The starting design was a 72-residue helical minibinder modelled against a cyclase from Bryobacterales.

Target sequence: MIRFCYRSVIDAPVERVFAFHQQPDALERLLPVWPPVRVIRRTGGLEPGSLVELELRFGPMRLRWLARHTGYRKNEFFSDEQVRGPFRFWRHRHGFESLVDGRCVLVDEVEFSLPLGPLSDWLVGRAVKHMLRNMFAARHALTAAACGAAVCQESGPAAYARSTDDPAGVRGRRPLEESASGRR

Starting binder sequence: SRRERLILAILEIVLERFREEKDPDKAADYVLFYLIMVGDPRAEERTEEEIARLFEEFMRDAEEHRRRRRRR

Structure prediction before any mutation:
């Protein structure tokens, strides 16, 4: 099992950042230009039980990924898990934390395992984490822009966060693993 | 099973390239190809030669996209 966490400080209030994710087109706006991924089915919004199906096509190959939303608390978090796709399992929590100065910490926490379980997790896990870091960095920048804001450059004790002490890093970040386990 | 053998064959292709790869973006693309092949419904119908060709095409496309992004 691989655990991954990515956090950014966005200079917008939690309510605005969360509201963006509730927009009908938010998911499509967050998809990457490459690889080409499309939303081919949605059954609702962020509420638990809603389904989202994505499709990636490359030549004669295609990959479909079906996810189900699993948890929701307005302005705090929403979550999803893989129902059918290339992973052995995939669980994802989207967290929204308010800073004292009114800014938002956007947190993405992922737990997953690759096909062949521990063997492939051991062999390729670092590359997967790098891929996820790039993906979430891009998604957080797009989220900030959609809110009329930017991802903040954070340093020093003046940048206060609820969960940890160092949100902006030249060096690696500590994963944020807390709180998701009690809400399922 | 036939599917497990396919997954191992795909992983061998990925690991051979991954072992020598110093560029983390390329390493991530190897893994993405692996995930696509594992999830492809026609994966068991493909020969090793077809998989190798698709891998080369995929990596070429990924590199082209990265070059366009760098020019922006």
């Amino acid at each position: 099992m691989i655990r991954f966490c990515y956090r950014s400080v966005i200079d917008a209030p939690v309510e605005r950042v969360f509201a963006f994710h509730q927009q009908p087109d938010a998911l499509e706006r967050l998809l990457p230009v490459w690889p080409p991924v499309r939303v081919i089915r949605r059954t609702g919004g962020l509420e638990p039980g809603s389904l989202v199906e994505l499709e990636l096509r490359f030549g004669p190959m295609r990959l479909r990924w079906l996810a189900r939303h699993t948890g929701y608390r307005k302005n705090e978090f929403f979550s999803d898990e893989q129902v059918r796709g290339p992973f052995r399992f995939w669980r994802h929590r989207h967290g929204f934390e308010s800073l004292v100065d009114g800014r938002c910490v956007l947190v993405d926490e992922v737990e997953f395992s690759l096909p062949l379980g521990p063997l492939s997790d051991w062999l390729v896990g670092r590359a997967v984490k790098h891929m996820l870091r790039n993906m979430f960095a891009a998604r957080h920048a797009l989220t900030a822009a959609a809110c009329g804001a930017a991802v903040c450059q954070e340093s020093g004790p003046a940048a206060y966060a609820r969960s940890t002490d160092d949100p902006a890093g030249v060096r690696g970040r500590r994963p944020l693993e807390e709180s998701a386990s009690g809400r399922r | 099973s036939r599917r497990e053998r396919l997954i191992l064959a795909i992983l061998e292709i990925v690991l051979e390239r991954f072992r020598e790869e110093k560029d983390p973006d390329k390493a991530a693309d190897y893994v993405l190809f692996y995930l696509i092949m594992v999830g492809d419904p026609r994966a068991e119908e493909r020969t090793e030669e077809e998989i190798a060709r698709l891998f080369e095409e995929f990596m070429r496309d990924a590199e082209e996209h990265r070059r366009r992004r760098r020019r922006r």

All structures and outcomes here were computed, and none rests on a binding measurement. The binder's first helix lay along the target's Leu116, Leu123 and Ala127. Its second helix crossed a largely hydrophobic surface that included the target's Trp34, Met61, Phe87 and Met131, and its third met the target's Trp34 and Phe58. Each variant carried one edit to the binder and was compared with the reference, the best design up to that point.

Asp61Glu, in the third helix, left predicted affinity about the same. Aspartate had hydrogen-bonded to the target's Trp34 and rested against the target's Phe58. The longer glutamate touched both rings without that bond, which therefore seemed dispensable. The edit was not kept.

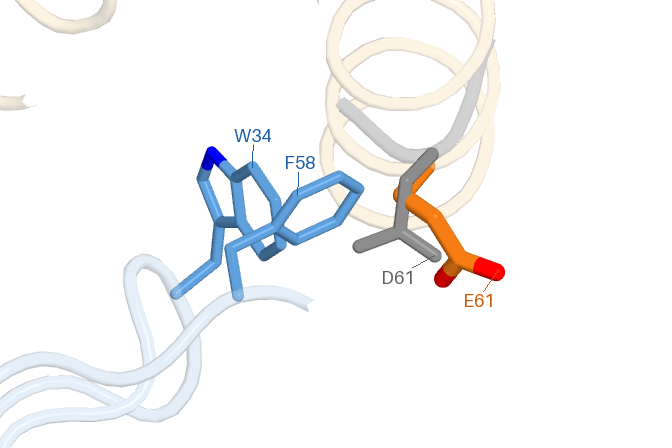
Asp61Glu beside the target's Trp34 and Phe58, with the old side chain in gray, the new one in orange and target residues in blue. The close-ups each come from a single predicted structure, whose polar contacts are dashed; the text counts only contacts that most of the models share.

Arg46Tyr, in the loop before the third helix, scored level with the reference and was set aside. Both side chains lay against the target's Pro60 and hydrogen-bonded to its backbone, suggesting that the positive charge was not essential.

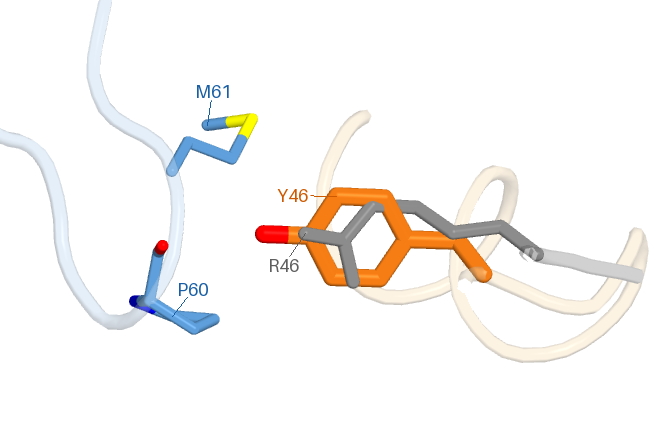
Arg46Tyr with the target's Pro60 and Met61.

Glu12Leu, in the first helix, made no appreciable difference to the prediction. Neither residue had a lasting contact with the target, so the added hydrophobic surface had no evident partner. Glutamate stayed.

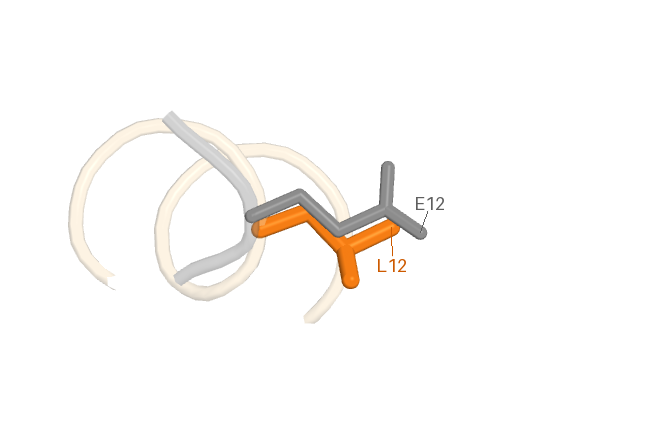
Glu12Leu, with no target residue near enough to draw.

Leu35Ser, in the second helix, was far inferior by the score. Leucine had sat against the target's Pro86 and Phe87, whereas serine only grazed the target's Pro86, Leu114 and Pro115. The binder shifted, and its Leu8 and Leu15 lost their contacts. A small polar side chain probably left this hydrophobic patch unfilled.

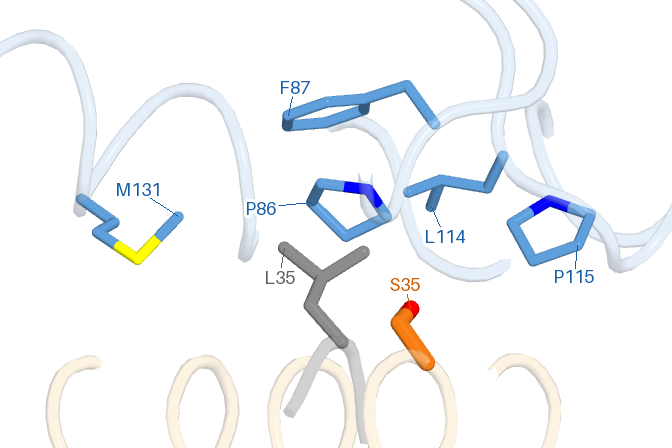
Leu35Ser among the target's Pro86, Phe87, Leu114, Pro115 and Met131.

With Leu35Gln, predicted affinity decreased sharply. Glutamine is closer to leucine in size, yet it only brushed the target's Pro86, Phe87, Leu114 and Val128, and the same first-helix contacts disappeared. Together, the two variants suggested that the site needed nonpolar character as well as bulk, and leucine was retained.

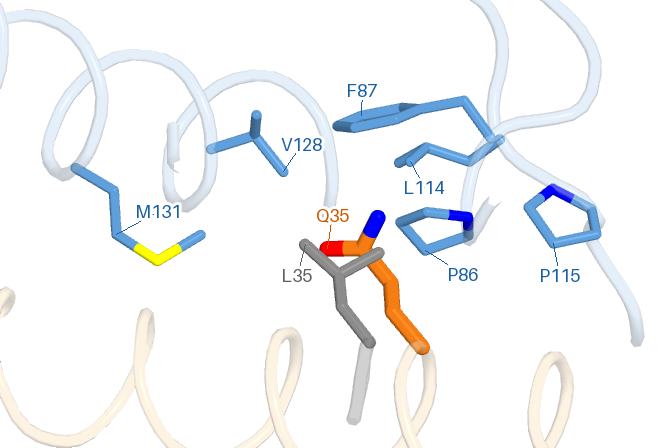
Leu35Gln among the target's Pro86, Phe87, Leu114, Pro115, Val128 and Met131.

Phe58Val, in the binder's third helix, came out behind in the prediction. The binder's ring had lain against the target's Trp34 and Phe58. Valine touched the target's Phe58, Pro60 and Met61 but not Trp34, from which the binder's Asp29 and Leu32 also parted. Poorer coverage of that tryptophan was a plausible cause, and the edit was dropped.

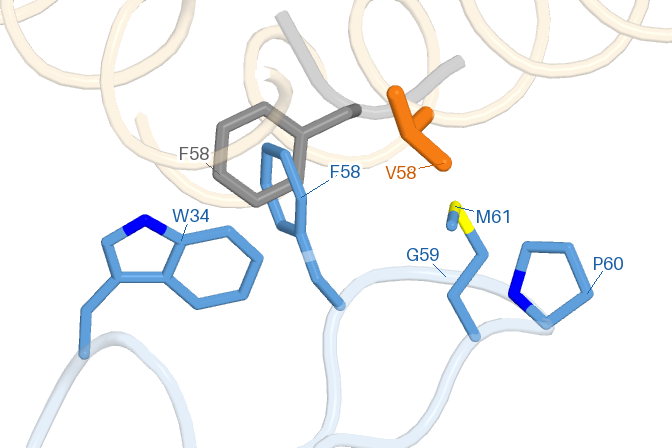
The binder's Phe58Val with the target's Trp34, Phe58, Gly59, Pro60 and Met61.

Tyr34Ile, in the binder's second helix, was neutral by the score. Tyrosine had leaned on the target's Pro115, while isoleucine found no consistent partner. That contact apparently contributed little in this design, and the reference stood.

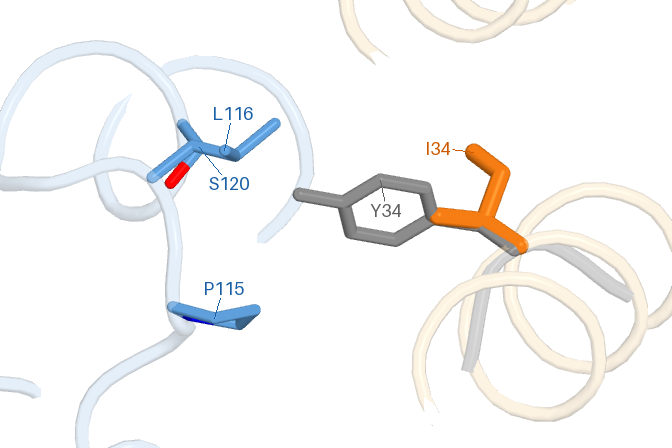
Tyr34Ile near the target's Pro115, Leu116 and Ser120.

Predicted affinity held steady with Asp29Tyr, also in the second helix. Tyrosine touched the target's Trp34 as aspartate had, while the binder's Asp25 lost its hydrogen bond to the target's Asn134. Another ring beside the tryptophan brought no net benefit and was not adopted.

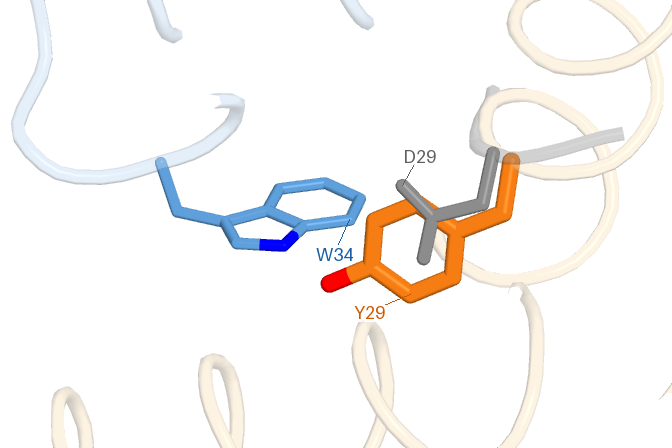
Asp29Tyr beside the target's Trp34.

The binder edit Phe58Tyr was expected to reduce affinity. The ring still met the target's Trp34 and Phe58, but the binder's Leu32 lost contact with Trp34, as it had with valine here. Either less bulk or an added hydroxyl may have disturbed a close fit around the tryptophan, so phenylalanine remained.

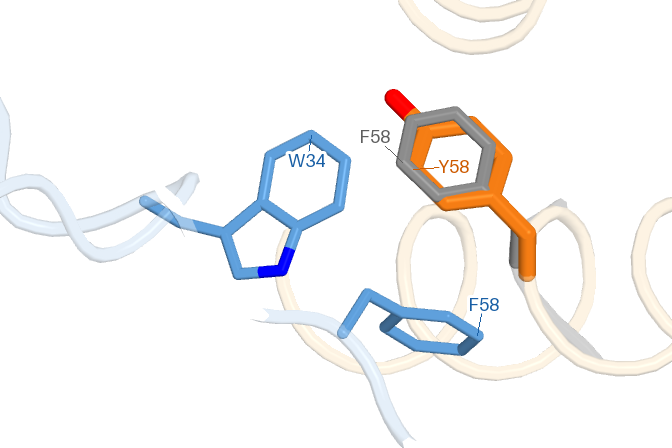
The binder's Phe58Tyr with the target's Trp34 and Phe58.

Phe18Val, in the first helix, came out ahead in the prediction and became the reference. Phenylalanine had pressed on the target's Ala127, whereas valine only skimmed the target's Leu123 and Ala127. The binder's Leu15 gained the target's Val124, although a few contacts elsewhere lapsed. The smaller side chain may have let the two helices settle together more comfortably.

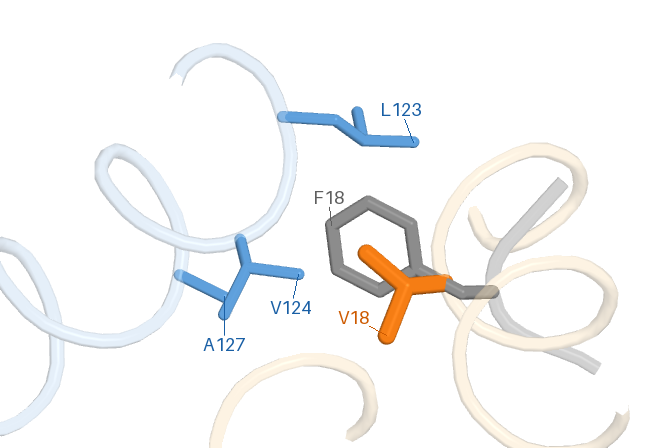
Phe18Val facing the target's Leu123, Val124 and Ala127.

Glu12Leu, repeated with Val18 in place, again scored about even. The binder's Tyr34 and Val38 regained the target's Pro115, but position 12 itself still had no stable contact. The edit was not carried forward.

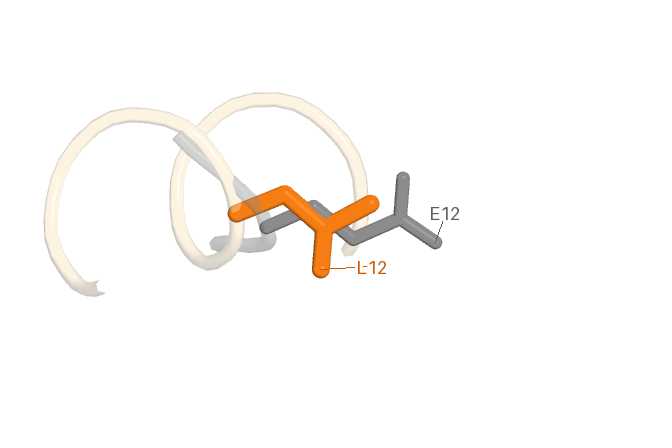
Glu12Leu, again with no target residue in drawing range.

Pro24His, at the start of the second helix, neither raised nor lowered predicted affinity appreciably. Histidine lay against the target's His130 just as proline had, and its polar ring added no hydrogen bond to the target. Proline stayed.

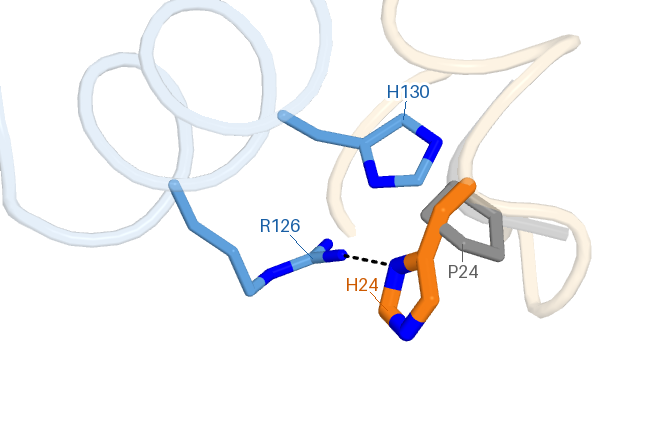
Pro24His near the target's Arg126 and His130.

Leu15Tyr, in the first helix, finished level with the reference in the prediction. Leucine had by then been touching the target's Ser120 and Val124, and tyrosine met the target's Leu123 instead. The binder's Leu11 traded the target's Leu116 for Leu119 and Ser120, while the binder's Ile7 picked up Leu116. This rearrangement gave no net advantage and was not kept.

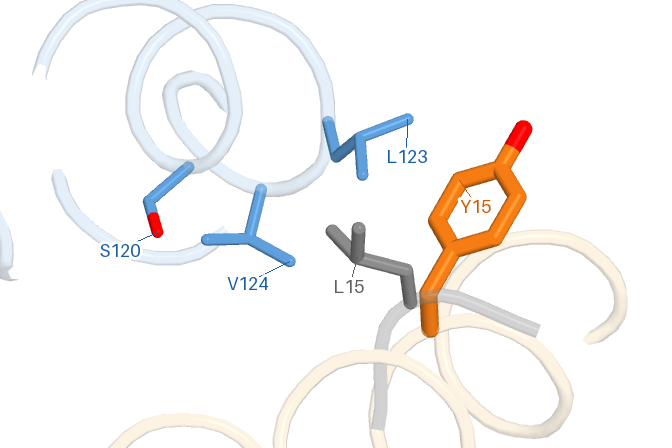
Leu15Tyr with the target's Ser120, Leu123 and Val124.

Ala28Met, in the second helix, was inferior by the score and was discarded. Alanine had fitted against the target's Met131, and methionine also reached the target's His130. However, hydrogen bonds were lost from the binder's Asp25 to the target's Asn134 and from the binder's Asp40 to the backbone of the target's Arg62. The longer side chain probably crowded a close approach.

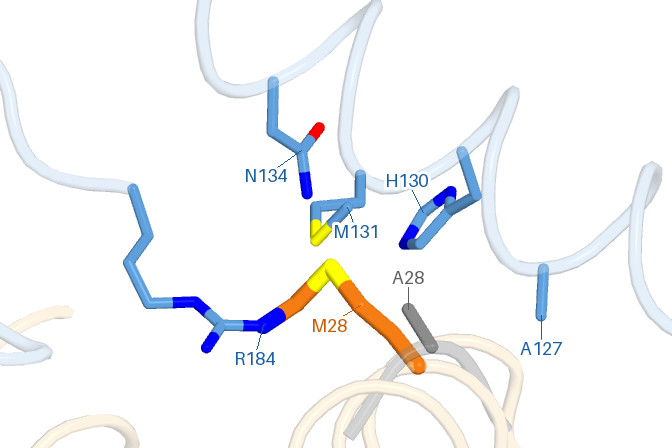
Ala28Met with the target's Ala127, His130, Met131, Asn134 and Arg184.

Predicted affinity increased with Leu15Ala, which joined Val18 in the reference. Alanine exchanged leucine's contacts with the target's Ser120 and Val124 for one with Leu123. The binder's Ile7 gained the target's Leu116, and the binder's Leu11 gained the target's Leu119 and Ser120. Tyrosine had produced much the same contacts without a benefit, so these alone did not explain the outcome.

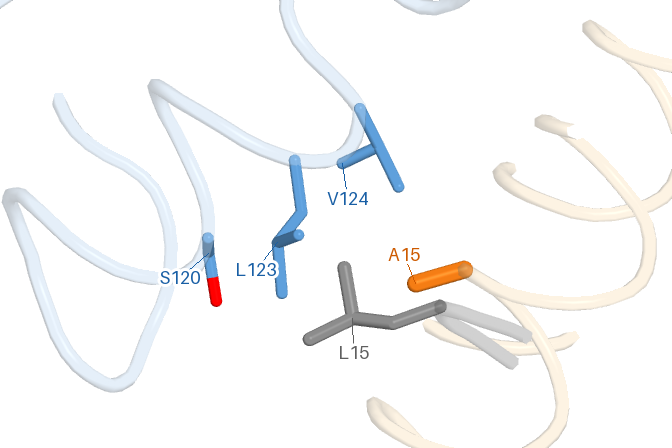
Leu15Ala with the target's Ser120, Leu123 and Val124.

Val38Ala, at the end of the second helix, was superior by the score and was carried forward. Valine had touched the target's Pro86 and Pro115, and alanine kept only Pro115. The binder's Met37 replaced its Asp40 in contact with the target's Met61. A smaller side chain may have fitted better against the rigid prolines, and alanine also favors a helix more than valine does.

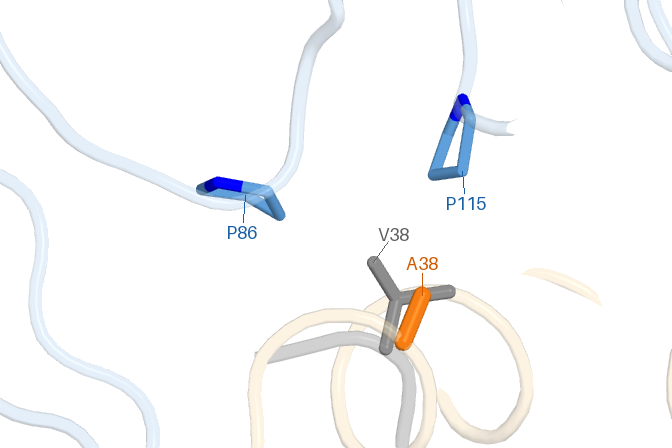
Val38Ala beside the target's Pro86 and Pro115.

Ala62Glu, in the third helix, came out behind in the prediction and was not kept. Glutamate preserved alanine's contact with the target's Trp34 and added a hydrogen bond to it, but the binder's Asp29, Leu32 and Phe58 all lost touch with that ring. The larger, charged side chain seemed to disrupt more packing than one bond could repay.

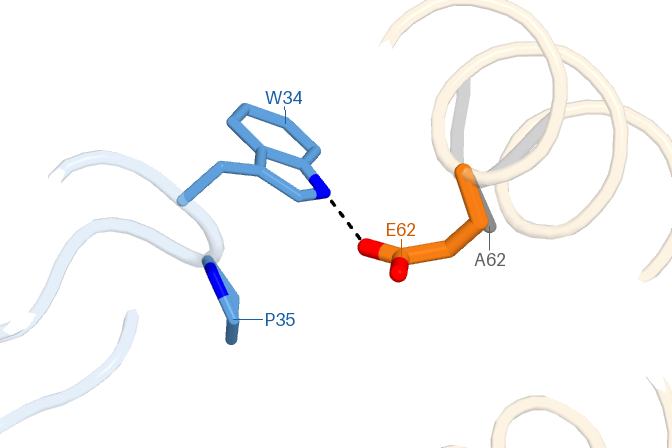
Ala62Glu beside the target's Trp34 and Pro35.

The best design overall combined Phe18Val, Leu15Ala and Val38Ala. It was far superior to the start by the score, and its interface was predicted with confidence.

Final binder sequence: SRRERLILAILEIVAERVREEKDPDKAADYVLFYLIMAGDPRAEERTEEEIARLFEEFMRDAEEHRRRRRRR

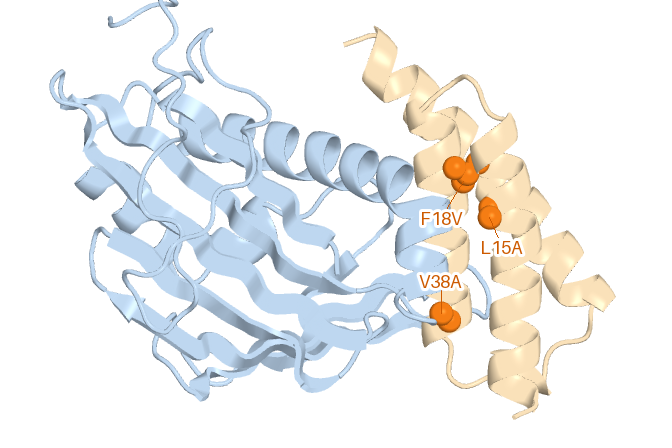
The final complex, with the target in pale blue, the binder in pale orange and the side chains changed from the start as orange spheres.

The predictions favored a binder with a few well-fitted hydrophobic anchors and small residues around them. The clearest anchor was the binder's Leu35, which ended up against the target's Phe87 and Pro115. The other was the binder's Phe58, against the target's Trp34 and Phe58, where phenylalanine was preferred to both valine and tyrosine. The binder's Leu11, Val31, Leu32 and Ile36 supplied further nonpolar contacts, and its Asp25 hydrogen-bonded to the target's His130 and Asn134, though none of these was edited.

Small side chains were favored at binder positions 15 and 18, facing the target helix from Leu123 to Ala127, and at position 38, beside the target's Pro115. Alanine was also preferred at binder position 28, against the target's Met131, and at 62, against the target's Trp34. Binder positions 12, 24, 29, 34, 46 and 61 tolerated the one replacement tried at each, without gain. The predictions argued against polar residues at binder position 35, added bulk at 28 or 62, and a new hydrogen bond bought at the expense of packing around the target's Trp34.